A minibinder against an inositol monophosphatase family protein

The starting design was a 64-residue minibinder with three strands and two helices, set against an inositol monophosphatase family protein from Gammaproteobacteria. All structures and outcomes described here are computed predictions, untested by experiment.

Target sequence: MVYDPNHRELFHALRSHGAWLNDAPIRPHPATTVKEGVMGVGTSHRVTPADFLPFLQALLSDGGMFIRNGSGALMSAWAAAGRLIGYYEPHMNPWDALPGLVLMREAGGVSNDFLAQEGIQRGNPLLLASQTLYPQLKKMIPQPLH

Starting binder sequence: GPRYRAEETPDGRVNIYIGATNSILKSFPDRAEARYQLELARMVAGDDESLNEIIRALEEVLRQ

Structure prediction before any mutation:
């Protein structure tokens, strides 16, 4: 669950029962190209420019836009709700990534295999998107993504 | 011994420790947050051995 007290919005999911914003079901953004919405992005002190700037360059070159609001959990929930076309962070701790990962999967979207490569101990990149946009966004990522 | 263990502290936090060390993998502020993360972990763990061990450790400390 992810709660935004400023807007009184509760994003929640149950296994095999879908994802919800308060009482309404949510789905990923219906866009078929990155031009049709805004990508959420996150960074941390563990992220180098080489891991991140090529992604932004590719996204902007394809006509996309991005925002960074400082809350990866909230932007992940917005992606699952179809307010953003996706969410990318080059490295996340697992305990920060799990809520958004569950929300996106239950909303009918896609996530990378966050647990691969000892993800629970080391963290991993996180990419969240619709089934349609996920392959397009994955190609823009300059680091290995499992 | 198990690779992960969980304990509730006297002040009500729930901690996950790495093996026989006192290194904390994660400290949750209370049982409610730990239970929330346990539910998320169950949804994503699949066959991941490390996360399933953590799940079992949290289940033991949160049993009521």
């Amino acid at each position: 669950m992810v709660y935004d007290p400023n807007h009184r919005e509760l994003f929640h999911a149950l296994r095999s029962h879908g994802a919800w914003l308060n009482d309404a079901p949510i789905r990923p953004h219906p866009a078929t190209t990155v031009k049709e919405g805004v990508m959420g992005v996150g960074t941390s002190h563990r992220v180098t420019p080489a891991d991140f700037l090529p992604f932004l360059q590719a996204l902007l070159s394809d006509g996309g836009m991005f925002i960074r609001n400082g809350s990866g959990a909230l932007m992940s929930a917005w992606a699952a709700a179809g307010r953003l076309i996706g969410y990318y962070e080059p490295h996340m701790n697992p305990w920060d990534a799990l809520p958004g990962l569950v929300l996106m999967r239950e909303a009918g979207g896609v996530s990378n295999d966050f647990l691969a490569q000892e993800g629970i101990q080391r963290g991993n990149p996180l990419l969240l998107a619709s089934q349609t946009l996920y392959p397009q966004l994955k190609k823009m990522i300059p680091q290995p993504l499992h | 011994g198990p690779r992960y263990r969980a304990e509730e502290t006297p002040d009500g936090r729930v901690n996950i420790y790495i093996g026989a060390t006192n290194s904390i993998l994660k400290s949750f502020p209370d049982r409610a947050e730990a239970r929330y993360q346990l539910e998320l972990a169950r949804m994503v763990a699949g066959d991941d051995e490390s996360l399933n061990e953590i799940i079992r450790a949290l289940e033991e400390v949160l049993r009521q």

The binder surrounded target W95 with strand residues I16, K26 and F28 and with Q37 of its first helix. Along that helix, Y36, L40, M43 and V44 covered target M1, R15 and a nonpolar patch formed by L98, P99, L101 and V102. Binder D48, L51 and I54 lay against target L115 and I120, while binder Y4 and S50 hydrogen-bonded to target Q121. Each trial made replacements in the working design, the best binder up to that point.

1. I16V+L25E+Q37E+M43K was predicted to be highly unfavorable for binding and was discarded. Binder I16 and Q37 had touched target W95, L25 had grazed it, and M43 had rested on target R15 and V102. The variant could not be placed reliably, perhaps because it brought charges to largely nonpolar surfaces.

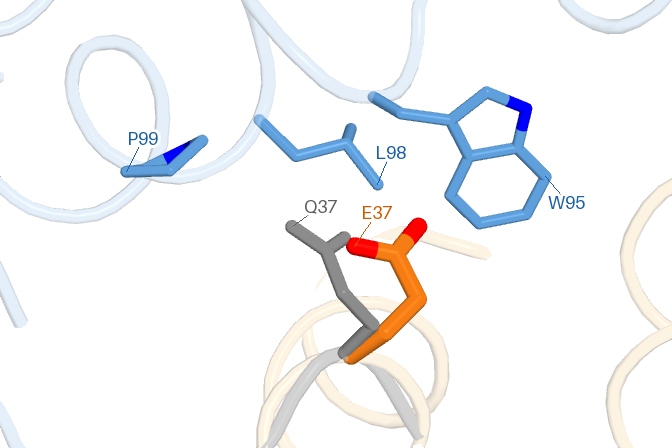
Q37E overlaid on the earlier pose near target W95, L98 and P99, with the old side chain gray, the new one orange and target residues blue. The close-ups each come from a single predicted structure, whose polar contacts are dashed; the discussion ignores those that don't recur across predictions.

2. I16L+A41M+D48Y+L51Y reduced the predicted affinity and was not kept. Binder L16 and M41 touched target W95, while Y48 hydrogen-bonded to target D113 and Y51 to the backbone of target I120. Binder S50 lost its bond to target Q121, but the otherwise richer contacts did not explain the decline.

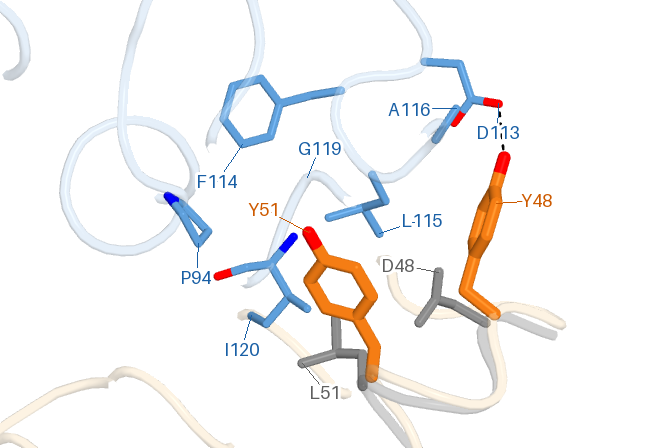
L51Y and D48Y near target D113, L115, A116 and I120.

3. The computed outcome of Y36W was a loss of binding, so tyrosine stayed. It had lain against target M1 and hydrogen-bonded to its backbone. Tryptophan, bulkier and without the hydroxyl, may have fitted poorly there, though its placement was uncertain.

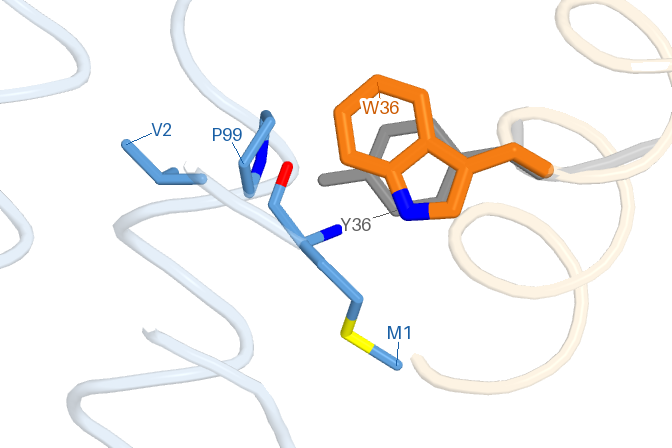
Y36W near target M1, V2 and P99.

4. For the L40D variant, the modelled interface bound better, and it became the working design. Leucine had covered target L98, P99 and V102. Aspartate still touched V102 and hydrogen-bonded to the backbone of target M1, a bond that binder Y36 gave up. A short carboxylate can accept a hydrogen bond from a backbone nitrogen, which plausibly outweighed the lost packing.

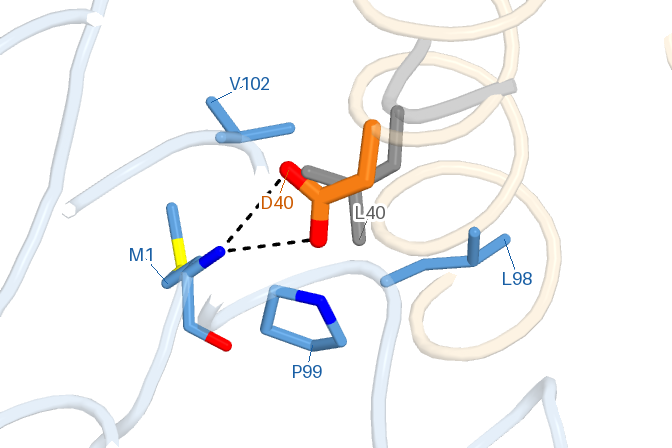
L40D near target M1, L98, P99 and V102.

5. With Y36Q in place, the binder was predicted to fall far short of the working design, which stood. Glutamine touched target M1 as tyrosine had, so the contacts left the drop unexplained. The broad aromatic ring may have given support that this version of the helix needed.

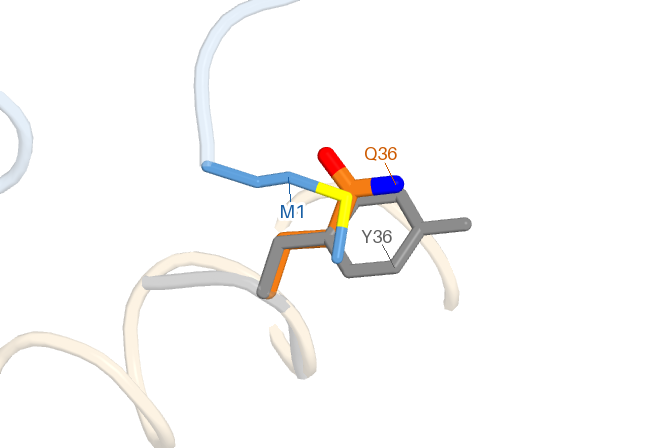
Y36Q beside target M1.

6. R3N+D40E+L51E was computed to be strongly unfavorable and was dropped, having no dependable bound arrangement. Binder R3 had made no lasting contact. Lengthening D40 may have spoiled its bond to target M1, and replacing L51 put a charge where leucine had met target L115 and I120.

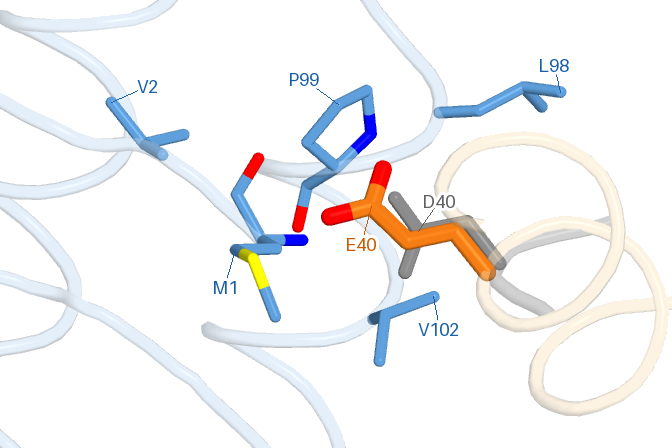
D40E overlaid on the earlier pose near target M1, V2 and V102.

7. The A32E replacement was neutral with respect to predicted affinity and was not adopted. Neither side chain at this first-helix position held a contact with the target, which probably explained why the charge was tolerated.

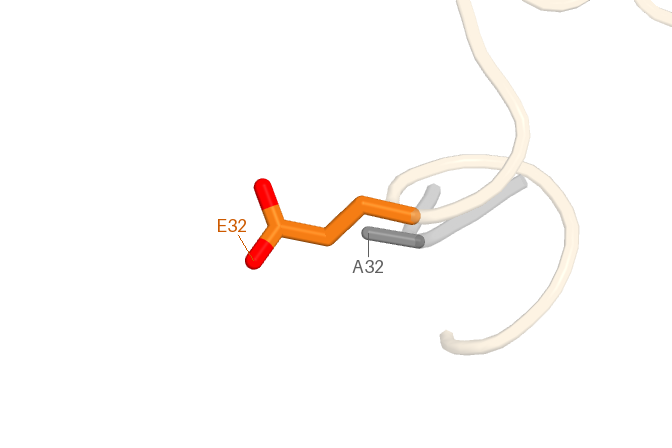
A32E, with no target residue close enough to draw.

8. The expected outcome of Q37D was a large loss of binding, and glutamine was retained. It had hydrogen-bonded to the backbone of target W95, whereas the variant found no clear pose. Aspartate is shorter and its charged side chain cannot donate a hydrogen bond, either of which could have mattered.

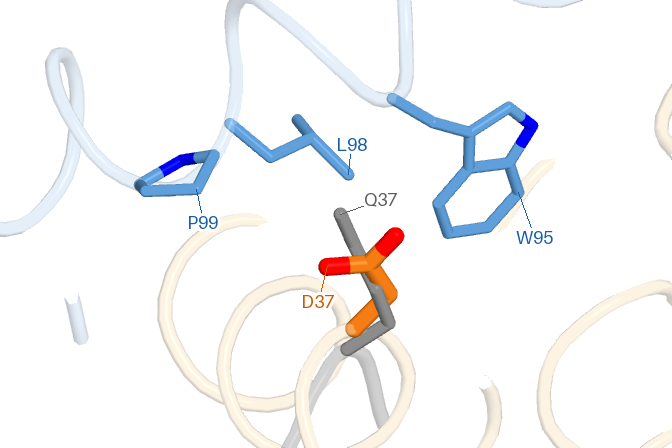
Q37D near target W95, L98 and P99.

9. For G1S+Y36Q+Q37M, the interface was predicted to bind better, and all three replacements were carried forward. Binder position 1 remained out of contact, and position 36 lost steady contact with target M1. M37 exchanged glutamine's hydrogen bond for packing against target W95, L98 and P99. Since Y36Q alone had been harmful, the flexible, nonpolar methionine was the likeliest source of the gain, although it was not tested alone.

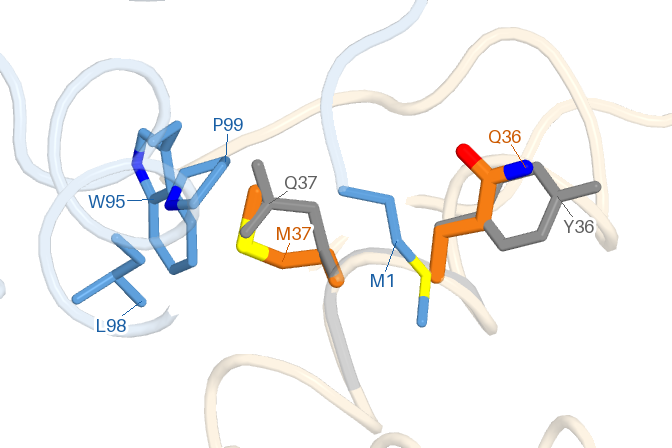
Q37M and Y36Q near target M1, W95, L98 and P99.

10. With D40P+A41K+M43W+A45S, the binder was predicted to underperform the working design badly and was set aside. No trustworthy pose emerged. Proline removed the carboxylate that had bonded to target M1 and may have distorted the helix. Lysine added charge near target L98, and tryptophan may have crowded methionine's site on target L14, R15 and V102.

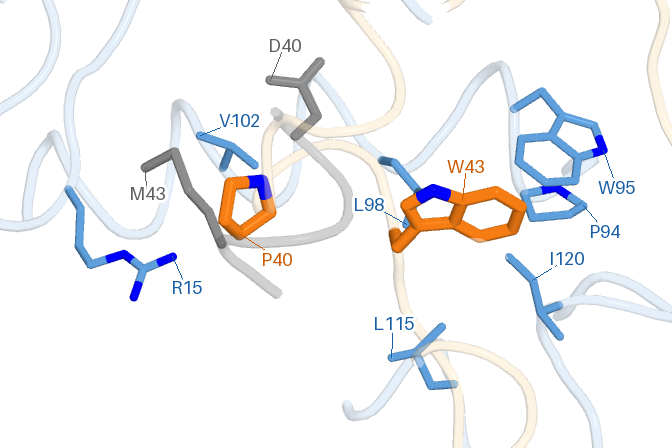
M43W and D40P overlaid on the earlier pose near target R15, W95, L98 and V102.

11. M43R+L51F+I54S was very unfavorable for modelled binding and was rejected, with its placement unresolved. Arginine may have been repelled by target R15, against which methionine had rested. Serine also offered little to replace the packing of binder I54 on target W95 and I120, while phenylalanine added bulk beside target L115.

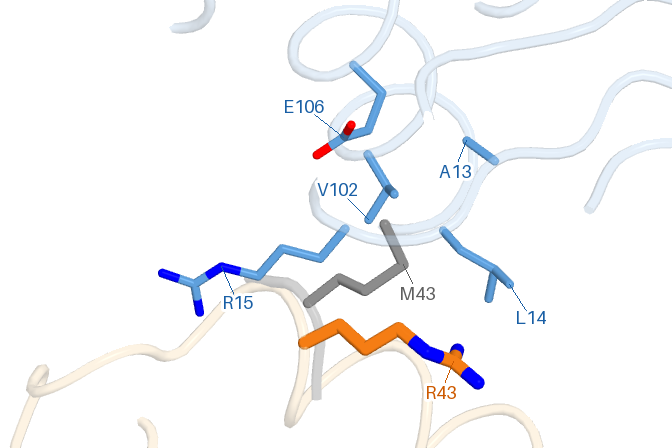
M43R near target A13, L14, R15, V102 and E106.

12. E8R+S27A+M37Q sharply reduced the predicted affinity and was not kept. The variant had no convincing pose. Of the replaced residues, only M37 had steadily touched the target, at W95, L98 and P99. As in trial 5, glutamine occupied both positions 36 and 37, suggesting that this turn of the helix needed a large hydrophobic side chain.

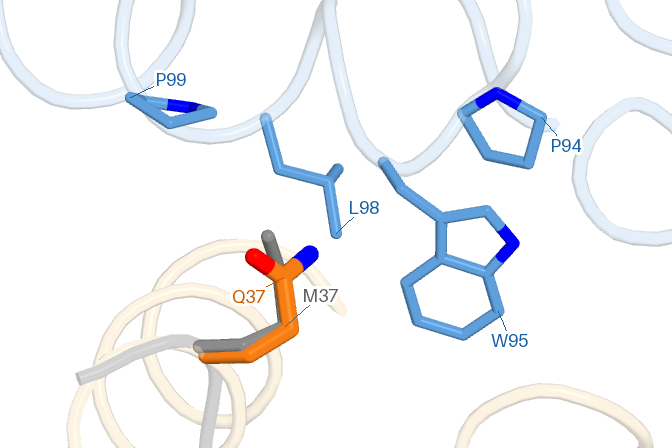
M37Q near target P94, W95, L98 and P99.

13. The computed outcome of G19V+I24V+A32E+E53I was a gain in binding, and all four entered the working design. None of these positions held a target contact before or after. Elsewhere, binder R3 formed a salt bridge with target E118, and binder I18 and L25 took over from Y4 in packing against target Q121. The benefit was presumably indirect and could not be assigned to one replacement.

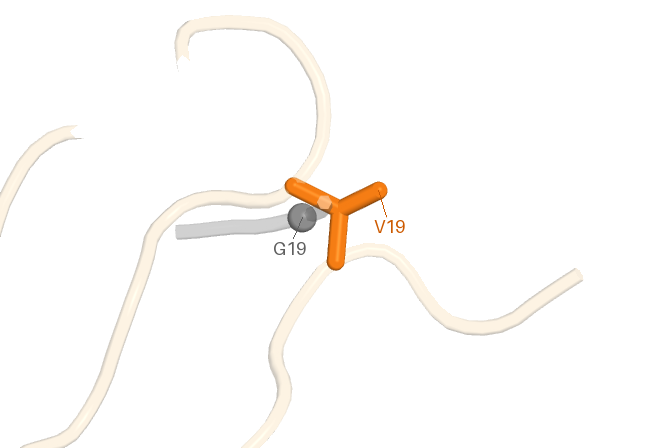
G19V, with no target residue close enough to draw.

14. For R3K+Q36V+M43Q+I54P, the modelled interface bound far worse, and the variant, which lacked a reliable pose, was discarded. Binder M43 had nestled among target A13, L14, R15, V102 and E106, a site glutamine may have suited poorly. Proline probably disturbed the second helix where I54 had met target W95 and I120. The residues facing target E118 and M1 also changed, so the cause remained uncertain.

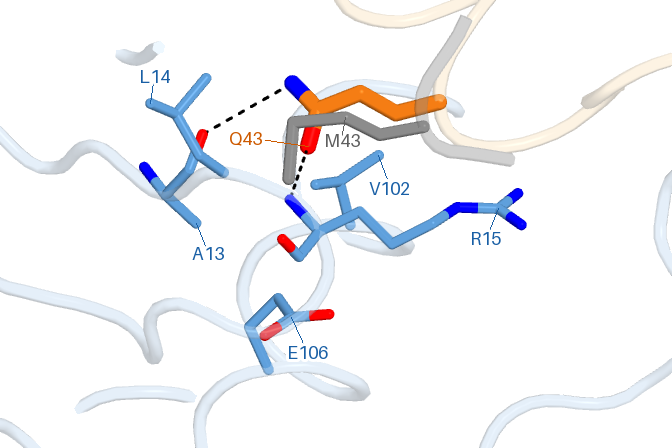
M43Q near target A13, L14, R15, V102 and E106.

15. Carrying I16K+K26V+M37I+M43D, the binder was expected to trail the working design by a wide margin and was dropped. It could not be positioned with confidence. Binder I16, K26 and M37 had all touched target W95, so much of that ring's cover changed at once. Aspartate at 43 probably also lacked methionine's reach and nonpolar surface.

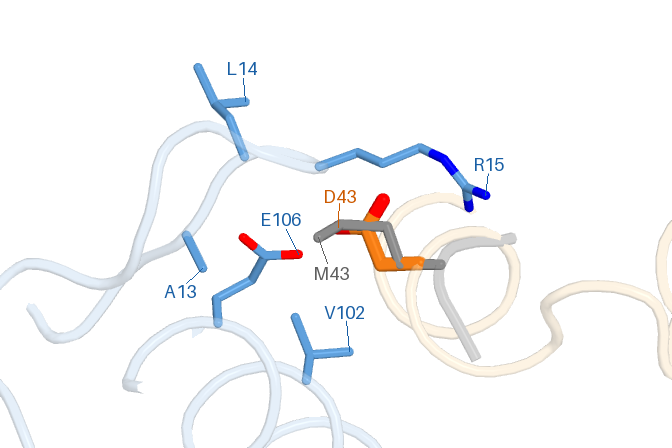
M43D overlaid on the earlier pose near target L14, R15, V102 and E106.

16. L25K+D40V+V44R+I54N was predicted to be markedly unfavorable and was rejected, with no settled binding mode. Charged or polar groups replaced binder L25 and I54 beside target W95, and binder V44 against target L101 and V102, where burying them was probably costly. Valine at 40 also lacked a side-chain acceptor for the bond to target M1.

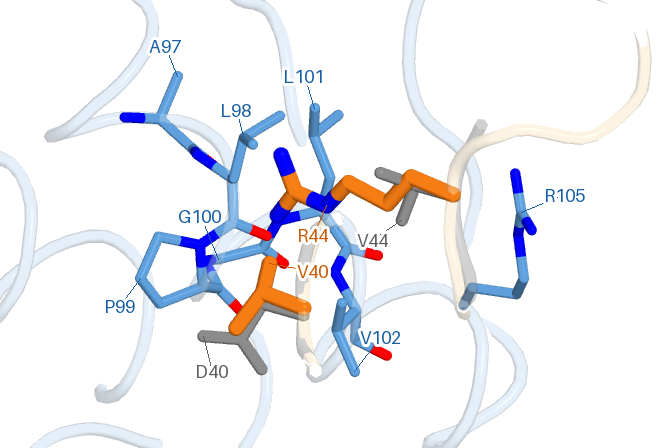
V44R and D40V overlaid on the earlier pose near target L98, L101, V102 and R105.

17. M37F+L51I+I54L left the predicted affinity about the same and was not adopted. Binder F37 kept contact with target W95 and L98 and added P94, and I51 preserved leucine's contacts. However, binder L54 only grazed target I120, binder I16 and F28 left target W95, and D40 lost its hydrogen bond. Gains and losses may have cancelled.

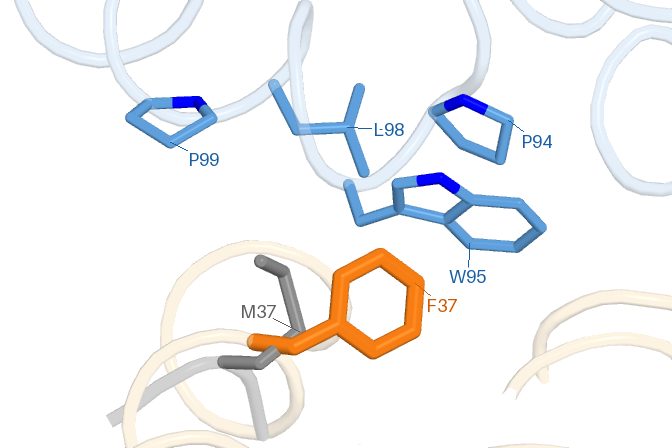
M37F near target P94, W95, L98 and P99.

18. The outcome of A45P was no real change in computed binding, and alanine stayed. This loop residue had brushed target L115, whereas proline leaned on target R105. Small packing gains elsewhere were apparently offset by losses, including that of binder F28 against target W95.

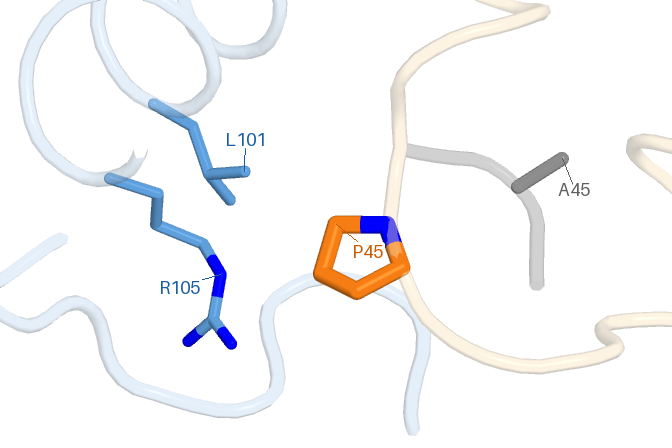
A45P near target L101 and R105, with the old binder overlaid on the new pose.

19. For Y4A+I18R+A45L+L51Y, the interface was predicted to bind far worse, and the working design stood. The binder shifted, losing the contacts of Y4 and I18 with target Q121, and R18 came near the like charge of target R46. Binder L45 reached target L115, but Y51 no longer held target L115 or I120. Tyrosine had kept those contacts in trial 2, so their loss probably depended on the surrounding sequence.

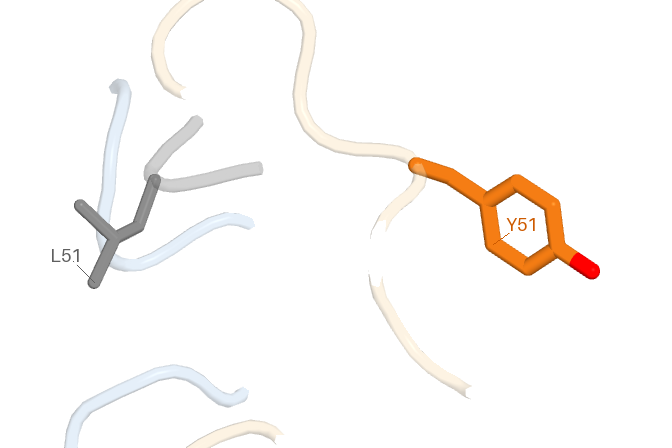
L51Y, with the old binder overlaid on the new pose and no target residue close enough to draw.

The best design came from trial 13 and was predicted to bind far better than the start. It carried G1S+G19V+I24V+A32E+Y36Q+Q37M+L40D+E53I.

Final binder sequence: SPRYRAEETPDGRVNIYIVATNSVLKSFPDREEARQMLEDARMVAGDDESLNIIIRALEEVLRQ

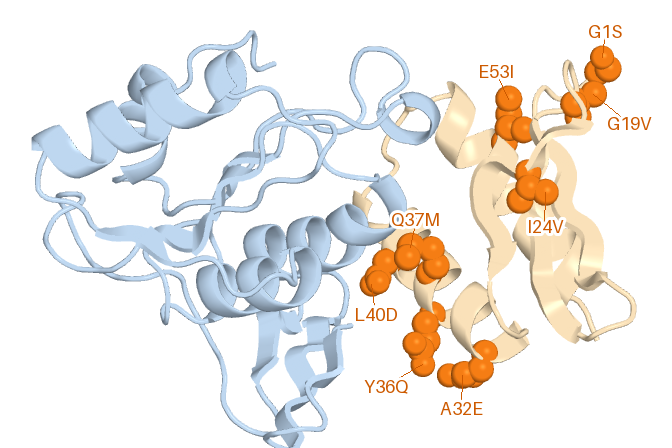
The final complex, with the target pale blue, the binder pale orange and side chains that differ from the start as orange spheres.

The predictions favored a largely nonpolar enclosure for target W95, built from binder I16, L25, K26, F28, M37 and I54. Methionine suited position 37, and phenylalanine was tolerated in combination. The favored design also kept methionine at 43 against target L14, R15 and V102, valine at 44 against target L101 and V102, and an aliphatic residue at 51 against target L115 and I120. Polar links completed the interface: a short aspartate at 40 to the backbone of target M1, binder Y4 to target Q121, and binder R3 and S50 to target E118.

The predictions disfavored aspartate at 37 and glutamine at both 36 and 37 together. They also argued against replacing M43, placing proline within the helices, and putting charged or polar groups at 16, 25, 44, 51 or 54, although those changes were only tried alongside others.